# Reading a minibinder's interface with a putative restriction endonuclease domain

A phenylalanine in a loop, with glutamates close by on both sides, is the landmark of this binding site. It belongs to the target, a putative restriction endonuclease domain-containing protein from Bacillota. All structures and binding effects described here come from computation, not from experiment.

Target sequence: MTKDKPSKPDNRIKEQPVTYDDYARLPDDGIRYEINNGRLEAMTPGPNAVHQFVVQQIEHRMLQKCASDFIVISSPIDVILSETEVRQPDIVMIRRDRLSIITKRGIEGPPDLVVEVLSPFSAKRDRQQKLHAYAKYAIPEYWIVDVNNELLELYVLTKEQYTLQEVYFEDEPVVSKQIPCISFTMQEIIESIPELPNF

Starting minibinder: EGIFDFTPEEEEALRAFFRRNFSNAGSFFGDDPHDNPHLTREQQLLYRDLLRVIATGDSEELRRFMAEMDAEFARRQ

Backbone model:
Amino acid sequence: MTKDKPSKPDNRIKEQPVTYDDYARLPDDGIRYEINNGRLEAMTPGPNAVHQFVVQQIEHRMLQKCASDFIVISSPIDVILSETEVRQPDIVMIRRDRLSIITKRGIEGPPDLVVEVLSPFSAKRDRQQKLHAYAKYAIPEYWIVDVNNELLELYVLTKEQYTLQEVYFEDEPVVSKQIPCISFTMQEIIESIPELPNF
Amino acid sequence: EGIFDFTPEEEEALRAFFRRNFSNAGSFFGDDPHDNPHLTREQQLLYRDLLRVIATGDSEELRRFMAEMDAEFARRQ
């Protein structure tokens, strides 16, 4: 009999991988999830305002410089890499000649760029561990934006593995071969964050 | 499984290295979300070099890098 009543996916003894269709049928329990190789994983608590300011500022610069060639979408959005691999990155970019992967369910295929902005409650090590998952599904470029250390790590896919192309600080212009229209600095992003008296 | 799947010994060595050379260990390992490090320019450059070494997946290179930086730290004492 189906498991329509539980608020969480049932990962009992059957050991069947969780699929997007399984997840989509669950009642809304107010928790965001990802599917990691068939395992349903709850996401960390929702992002704070600084995280959202940074996402907004990066997205704005992407739209300002790249809209003619790319679509920019920020979270929440499902990126469905396979029936058992579903992620919700903070920002994705997709070339306009690949719009067919954007469907009513979300993004069904690898974006051209995935960006993760660290929150204060998630370890940077955990974001580094996503390098394996994104490489497996052939996402050609991946960014980790570390607001606390005021830096941007740019990883490029070579063969089946990411290599770190560069770490950008301060007034160093971010340069992406995958997204050649990108033009901003971490200094610009950090300076855009308003002074928050009670933060 | 590559550099990001540390053995317990490698993780402890890396944690100790962070404590000696940076103020951001808590944010990297997730131990203290309120750890708000202010890396000096020299620390930023060291951190970049460390991340580049970590990304190679070469445990011997990581060990050598940490030993070289520890020797540099000892000379400054």
């Amino acid at each position: 009999m189906t498991k329509d009543k539980p608020s969480k996916p049932d990962n009992r003894i059957k050991e069947q991988p969780v699929t997007y269709d399984d997840y989509a049928r669950l009642p809304d329990d107010g928790i965001r999830y990802e599917i990691n190789n068939g395992r349903l994983e709850a996401m960390t608590p929702g992002p704070n305002a600084v995280h959202q300011f940074v996402v907004q500022q990066i997205e704005h610069r992407m739209l300002q410089k790249c809209a003619s060639d790319f679509i920019v979408i920020s979270s929440p959005i499902d990126v469905i890499l396979s029936e058992t691999e579903v992620r919700q990155p903070d920002i994705v970019m997709i070339r306009r000649d690949r719009l067919s992967i954007i469907t009513k369910r979300g993004i069904e295929g690898p974006p051209d760029l995935v960006v993760e902005v660290l929150s204060p409650f998630s370890a940077k090590r955990d974001r580094q561990q996503k390098l394996h998952a994104y490489a497996k599904y052939a996402i050609p470029e991946y960014w980790i934006v570390d607001v606390n250390n005021e830096l941007l790590e740019l990883y490029v896919l070579t063969k089946e593995q990411y290599t770190l192309q560069e770490v950008y600080f301060e007034d160093e212009p971010v340069v992406s071969k995958q997204i050649p229209c990108i033009s901003f600095t971490m200094q610009e992003i950090i300076e855009s964050i308003p002074e928050l008296p009670n933060f | 499984e590559g550099i990001f799947d540390f053995t317990p010994e490698e993780e402890e060595a890396l944690r100790a290295f962070f404590r000696r050379n940076f103020s951001n260990a808590g944010s990297f390992f997730g131990d203290d979300p309120h750890d708000n490090p202010h890396l000096t320019r020299e620390q930023q450059l060291l951190y970049r070099d460390l991340l580049r070494v970590i990304a190679t997946g070469d445990s011997e290179e990581l060990r050598r890098f940490m030993a070289e930086m520890d020797a540099e730290f000892a000379r400054r004492q």

The binder has 77 residues, so every residue numbered above 100 is the target's. Each trial makes one swap in the incumbent, the best design so far.

## The second helix and the target's acidic patch

The first trial puts asparagine in place of Arg48, a second-helix residue that lies against the target's Val167 and landmark Phe169 and forms a salt bridge with Glu172. When you put this swap into the binder, predicted affinity falls sharply. No reliable binding position emerges, probably because asparagine is too short to cover the hydrophobic pair and has no charge to offer the glutamate.

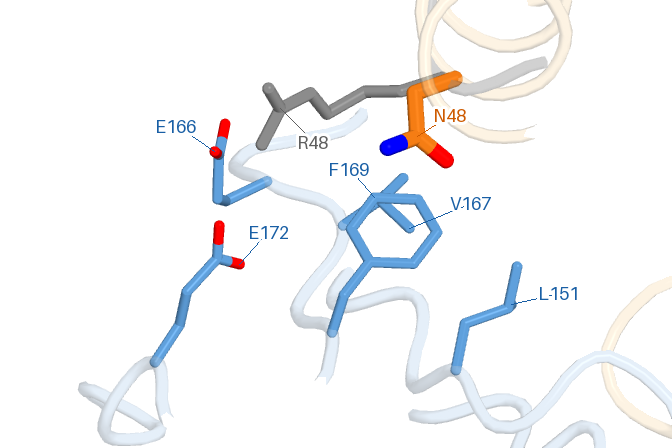
Asparagine (orange) in place of Arg48 (gray), overlaid on the earlier pose, with the target's Val167, Phe169 and Glu172 in blue. Only one of the repeated predictions is pictured each time, with dashes for its possible hydrogen bonds; the text follows the consensus of the predictions, so the two can differ.

## The central loop and the first helix

Next comes threonine in place of Ser27, a loop residue that grazes the target's Ser122 and Ala123. Bearing this swap, the binder is predicted to bind about as strongly, and the incumbent stays. Threonine only brushes Asn149, so its extra methyl group seems to matter little.

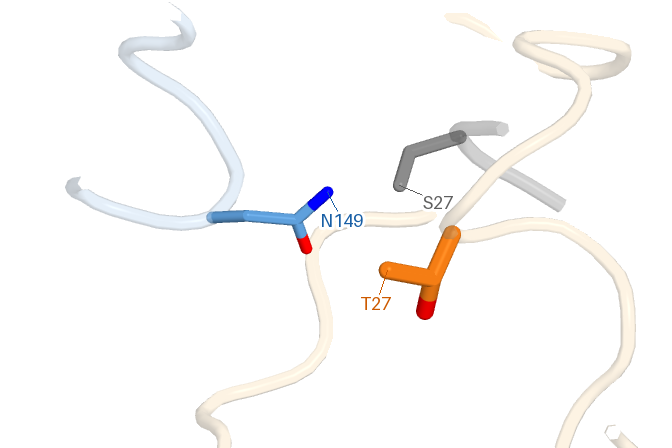
Threonine in place of Ser27 near the target's Asn149, with the old binder overlaid on the new pose.

Lysine in place of Arg15 alters a first-helix residue with no lasting target contact. Per the model, the swap probably impairs recognition of the target. The binder's placement becomes uncertain even though the charge is kept, and the contacts do not explain why.

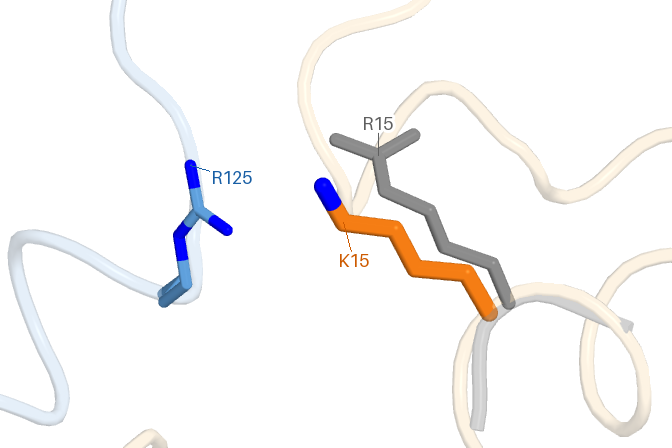
Lysine in place of Arg15, overlaid on the earlier pose, with the target's Arg125.

Back in the loop, glutamine goes in place of Gly30, which just reaches the target's Ala123. Engineered into the incumbent, it loosens predicted binding. The model finds no dependable arrangement, perhaps because the loop needs a bend that glycine makes most easily.

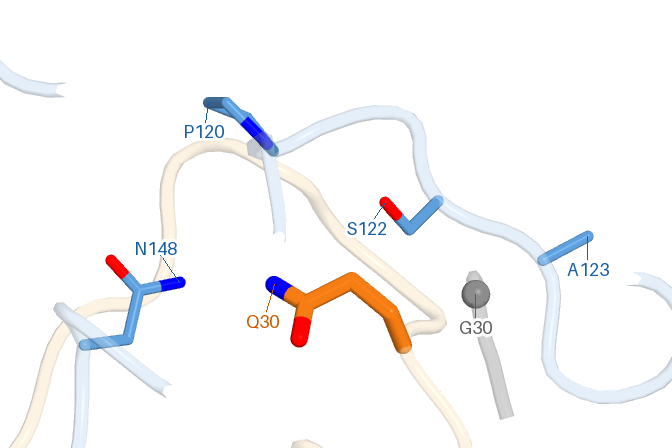
Glutamine in place of Gly30, with the target's Pro120, Ser122, Ala123 and Asn148.

Aspartate in place of Gly30 brings a shorter, charged side chain to the same spot beside Ala123. When you put it in, computed affinity falls. Aspartate makes only glancing contact with the target's Arg125. Since neutral and acidic replacements both cost something, glycine's small size or flexibility is probably what counts.

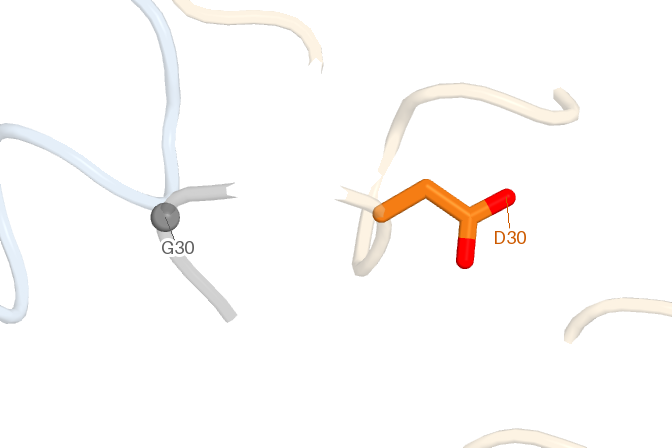
Aspartate in place of Gly30, with the old binder overlaid on the new pose and no target residue close enough to draw.

## The second helix along the target's strands

Proline in place of Arg52 replaces the salt-bridge partner of the target's Glu166. Bearing it, the binder is expected to bind far less strongly. No convincing complex forms in the model. Proline both removes the charge and tends to break helices, and this trial cannot separate the two effects.

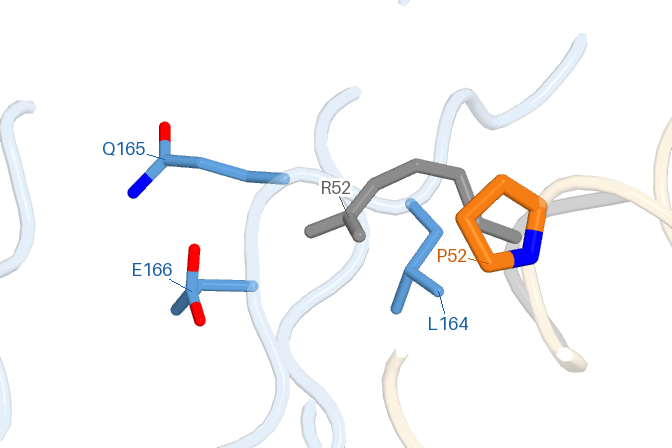
Proline in place of Arg52, with the target's Leu164, Gln165 and Glu166.

Next door, histidine goes in place of Leu51, which rests against the target's Glu153. Per the model, this probably impairs recognition severely. The binder has no settled position, suggesting that a rigid polar ring fits poorly where leucine sat.

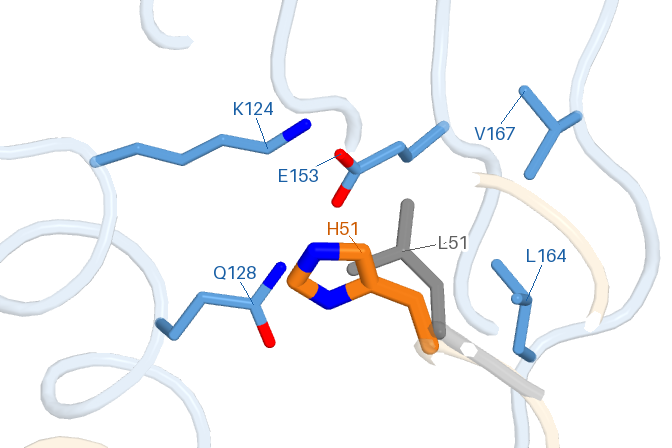
Histidine in place of Leu51, overlaid on the earlier pose, with the target's Glu153, Leu164 and Val167.

Lysine in place of Leu51 sets a positive charge at that same contact with Glu153. Engineered into the incumbent, it loosens modelled binding, again leaving the placement unresolved. With the target's Leu164 and Val167 nearby, the position seems to value hydrophobic packing above a possible salt bridge.

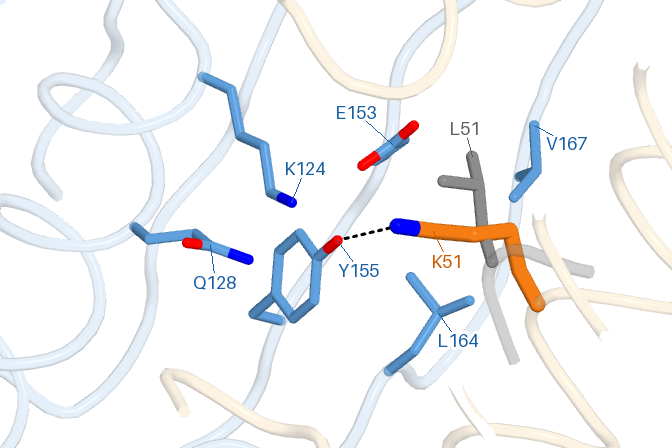
Lysine in place of Leu51, with the target's Lys124, Glu153, Leu164 and Val167.

## The loop's phenylalanines and the target's helix

Isoleucine in place of Phe29 changes a residue that only skims the target's Ala123. When you make this swap, predicted affinity falls steeply, and the model cannot place the binder with confidence. So faint a contact does not explain the loss, though the ring may support the binder's own loop.

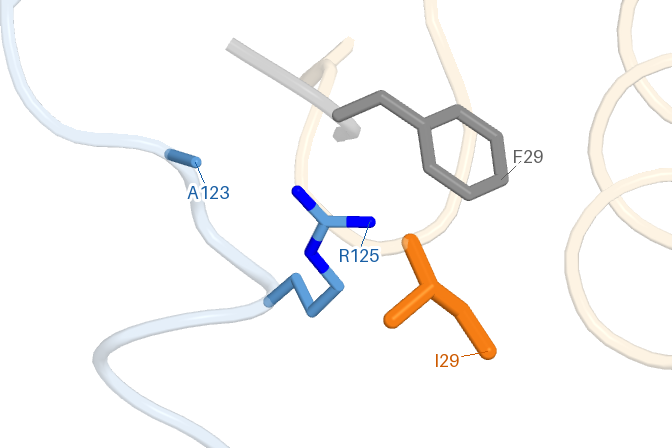
Isoleucine in place of Phe29, overlaid on the earlier pose, with the target's Ala123 and Arg125.

Isoleucine in place of Phe28 alters a residue joined to the target's Lys124 by a hydrogen bond between backbones. Bearing this swap, the binder is predicted to bind less strongly, with no well-defined pose. Isoleucine has the same backbone atoms, but its branching close to the main chain may change how the loop presents them.

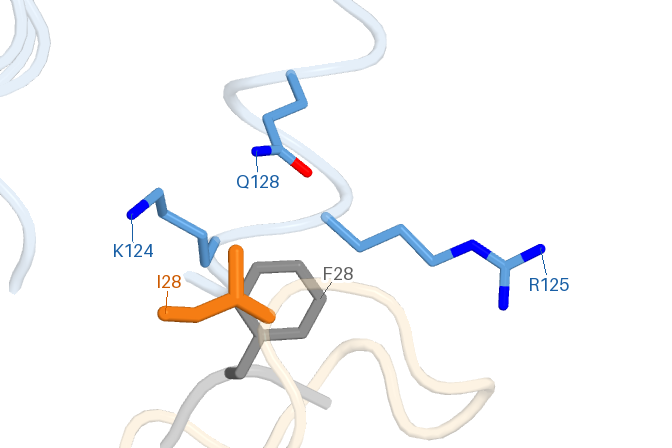
Isoleucine in place of Phe28, with the target's Lys124, Arg125 and Gln128.

## The amino terminus and the middle of the second helix

Arginine in place of Glu1 reverses the charge of a side chain that has no consistent target contact. Per the model, it probably enhances recognition, and this design becomes the incumbent. Arg1 lightly touches the target's Gln161, while elsewhere the binder's Ser27 gains a hydrogen bond to Asn149 and its Gln44 settles against Leu151. The added positive charge may suit this glutamate-rich site, since the direct contact explains little.

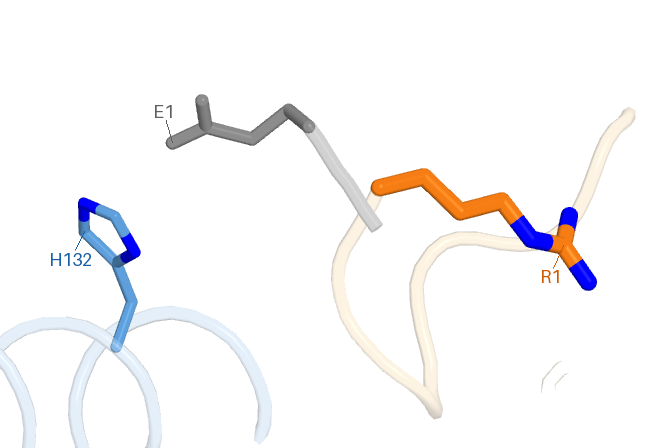
Arginine in place of Glu1, with the target's His132.

Aspartate now goes in place of Arg48, which in this incumbent covers the target's Val167 and Phe169, hydrogen-bonds to the Val167 backbone and pairs with Glu172. Engineered into the incumbent, the swap greatly loosens predicted binding. No trustworthy pose remains. Like asparagine, aspartate probably lacks the reach, and it may also repel the surrounding glutamates.

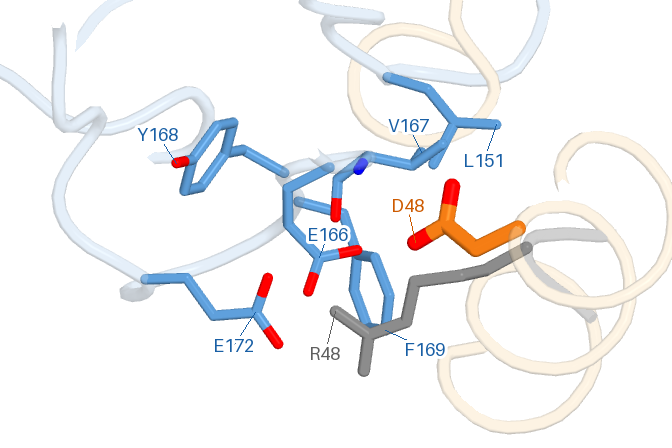
Aspartate in place of Arg48, overlaid on the earlier pose, with the target's Glu166, Val167, Phe169 and Glu172.

Leucine in place of Tyr47 replaces a ring that leans on the target's Leu151. When you put it in, computed affinity drops a long way. Leucine still meets Leu151, but the binder shifts. Its residues 37 to 39 gain hydrogen bonds to Asn148 and Asn149, while Phe4 loses its bond to Gln128, Ser27 its bond to Asn149, and Arg41 its packing against Glu170. The larger tyrosine may hold the whole interface in register.

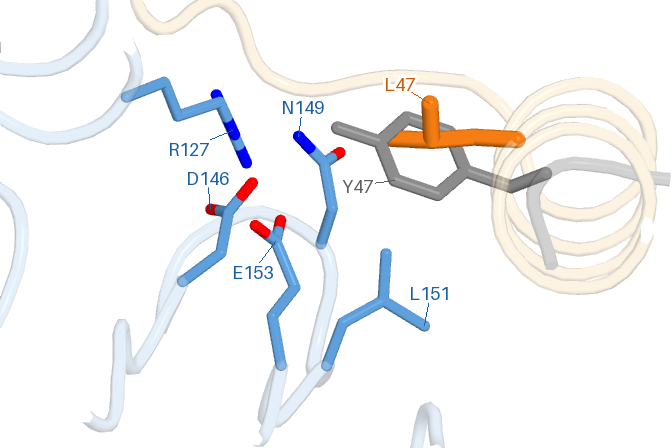
Leucine in place of Tyr47, with the target's Arg127, Leu151 and Glu153.

## Around the target's asparagine loop

Proline goes in place of His38, a loop residue that grazes the target's Glu150. Bearing it, the binder is predicted to bind more strongly, so Pro38 joins Arg1 in the incumbent. Proline only brushes Asn148 and Glu150, which suggests that it helps by stiffening the binder's loop in a useful shape.

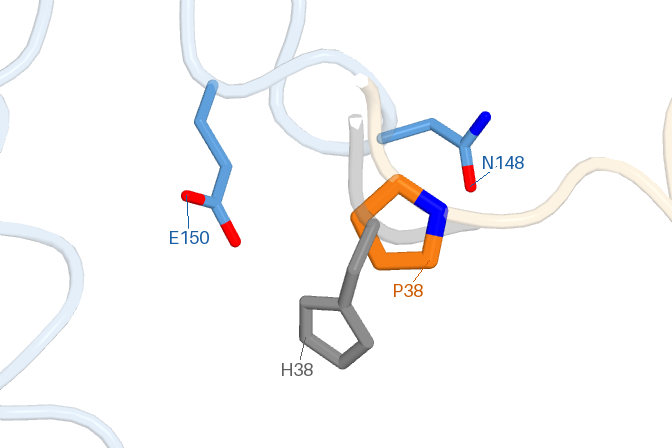
Proline in place of His38, with the target's Asn148 and Glu150.

Leucine in place of Ser27 enlarges a residue now in faint contact with the target's Ala123, Asn148 and Asn149. Per the model, it probably leaves recognition intact, and the incumbent keeps serine. Leucine presses against Asn149, but the binder's Ile3 comes away from Tyr155, so gain and loss may cancel.

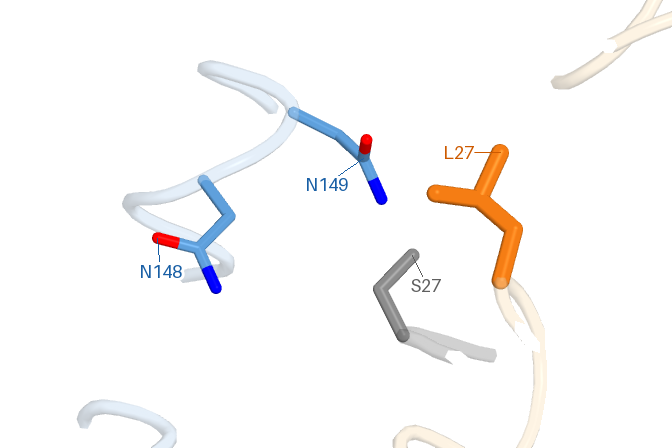
Leucine in place of Ser27, with the target's Asn148 and Asn149.

Tyrosine goes in place of Leu39, which sits against the target's Asn149. Engineered into the incumbent, it tightens predicted binding and is carried forward. Tyr39 covers both Asn149 and Leu151, and its backbone hydrogen-bonds to Asn149. Further hydrogen bonds link the binder's Asn24 to Asn149, and its Ser27 to Arg127 and Asp146. The broader ring probably seats the whole loop more snugly.

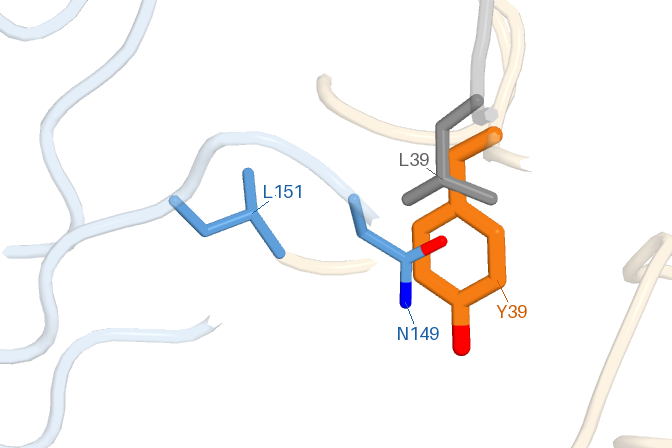
Tyrosine in place of Leu39, with the target's Asn149 and Leu151.

Phenylalanine in place of Arg41 changes a second-helix residue that lies along the target's Glu170 and forms a salt bridge with it. When you put it in, modelled affinity holds, and the incumbent stays. The ring contacts Phe169 and Glu170, which may offset losing both the salt bridge and Ser27's bond to Asp146.

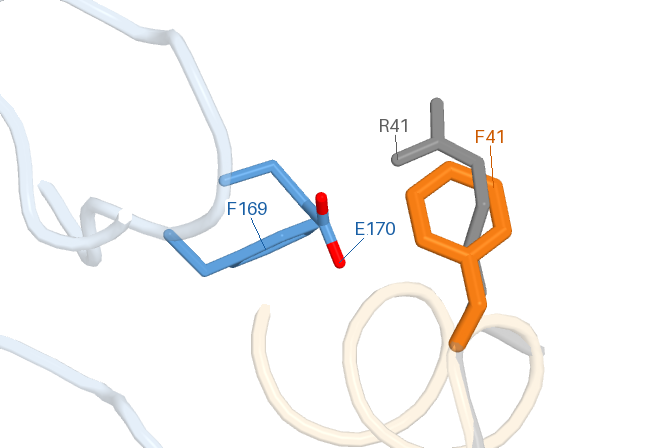
Phenylalanine in place of Arg41, with the target's Phe169 and Glu170.

Leucine goes in place of Pro38, which now skims the target's Asn148 and Asn149. Bearing this swap, the binder is expected to bind much less strongly. Its Leu38 and Asn36 both rest on Asn148, but Asn24 loses its hydrogen bond to Asn149, and Ser27 and Phe28 lose their backbone bonds to Arg127. Proline's hold on the loop's shape seems worth more than extra local packing.

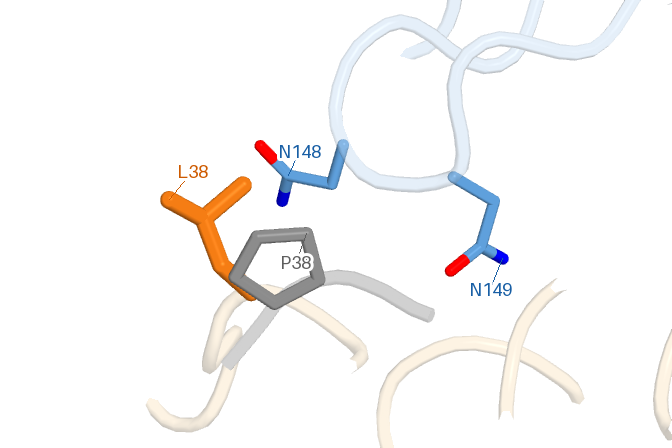
Leucine in place of Pro38, with the target's Asn148 and Asn149.

## The whole interface

The best design carries arginine in place of Glu1, proline in place of His38 and tyrosine in place of Leu39. It is predicted to bind far better than the start, with a confidently modelled interface.

Best design: RGIFDFTPEEEEALRAFFRRNFSNAGSFFGDDPHDNPPYTREQQLLYRDLLRVIATGDSEELRRFMAEMDAEFARRQ

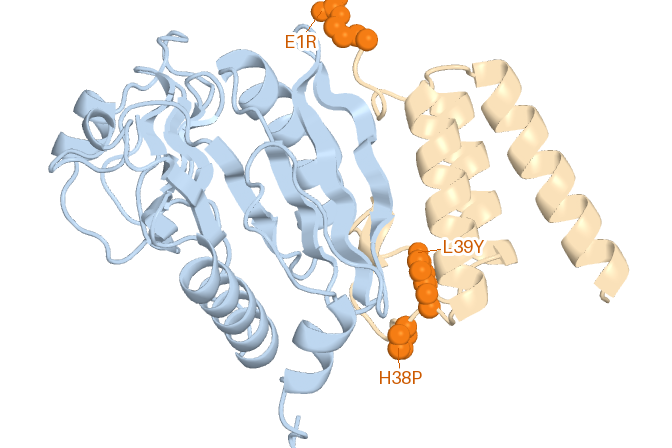
The whole complex, with the target pale blue, the binder pale orange and the side chains of Arg1, Pro38 and Tyr39 as orange spheres.

The predictions favor a second helix that combines long cationic side chains with hydrophobic packing: Arg48 across the target's Val167 and Phe169 to Glu172, Arg52 paired with Glu166, and Leu51 against Glu153 and Val167. They favor tyrosine at 47, which in the best design covers Leu151 and hydrogen-bonds to Arg127 and Glu153.

In the binder's central loop, they favor phenylalanines at 28 and 29, glycine at 30, proline at 38 and a tyrosine at 39 spanning the target's Asn149 and Leu151. At the amino terminus, they prefer arginine to glutamate. Position 27 tolerates threonine or leucine, and 41 tolerates phenylalanine.

The predictions argue against short or acidic residues at 48, polar ones at 51, proline at 52, leucine at 38 or 47, and lysine at 15. They also counsel against trading the loop's shape for one more local contact.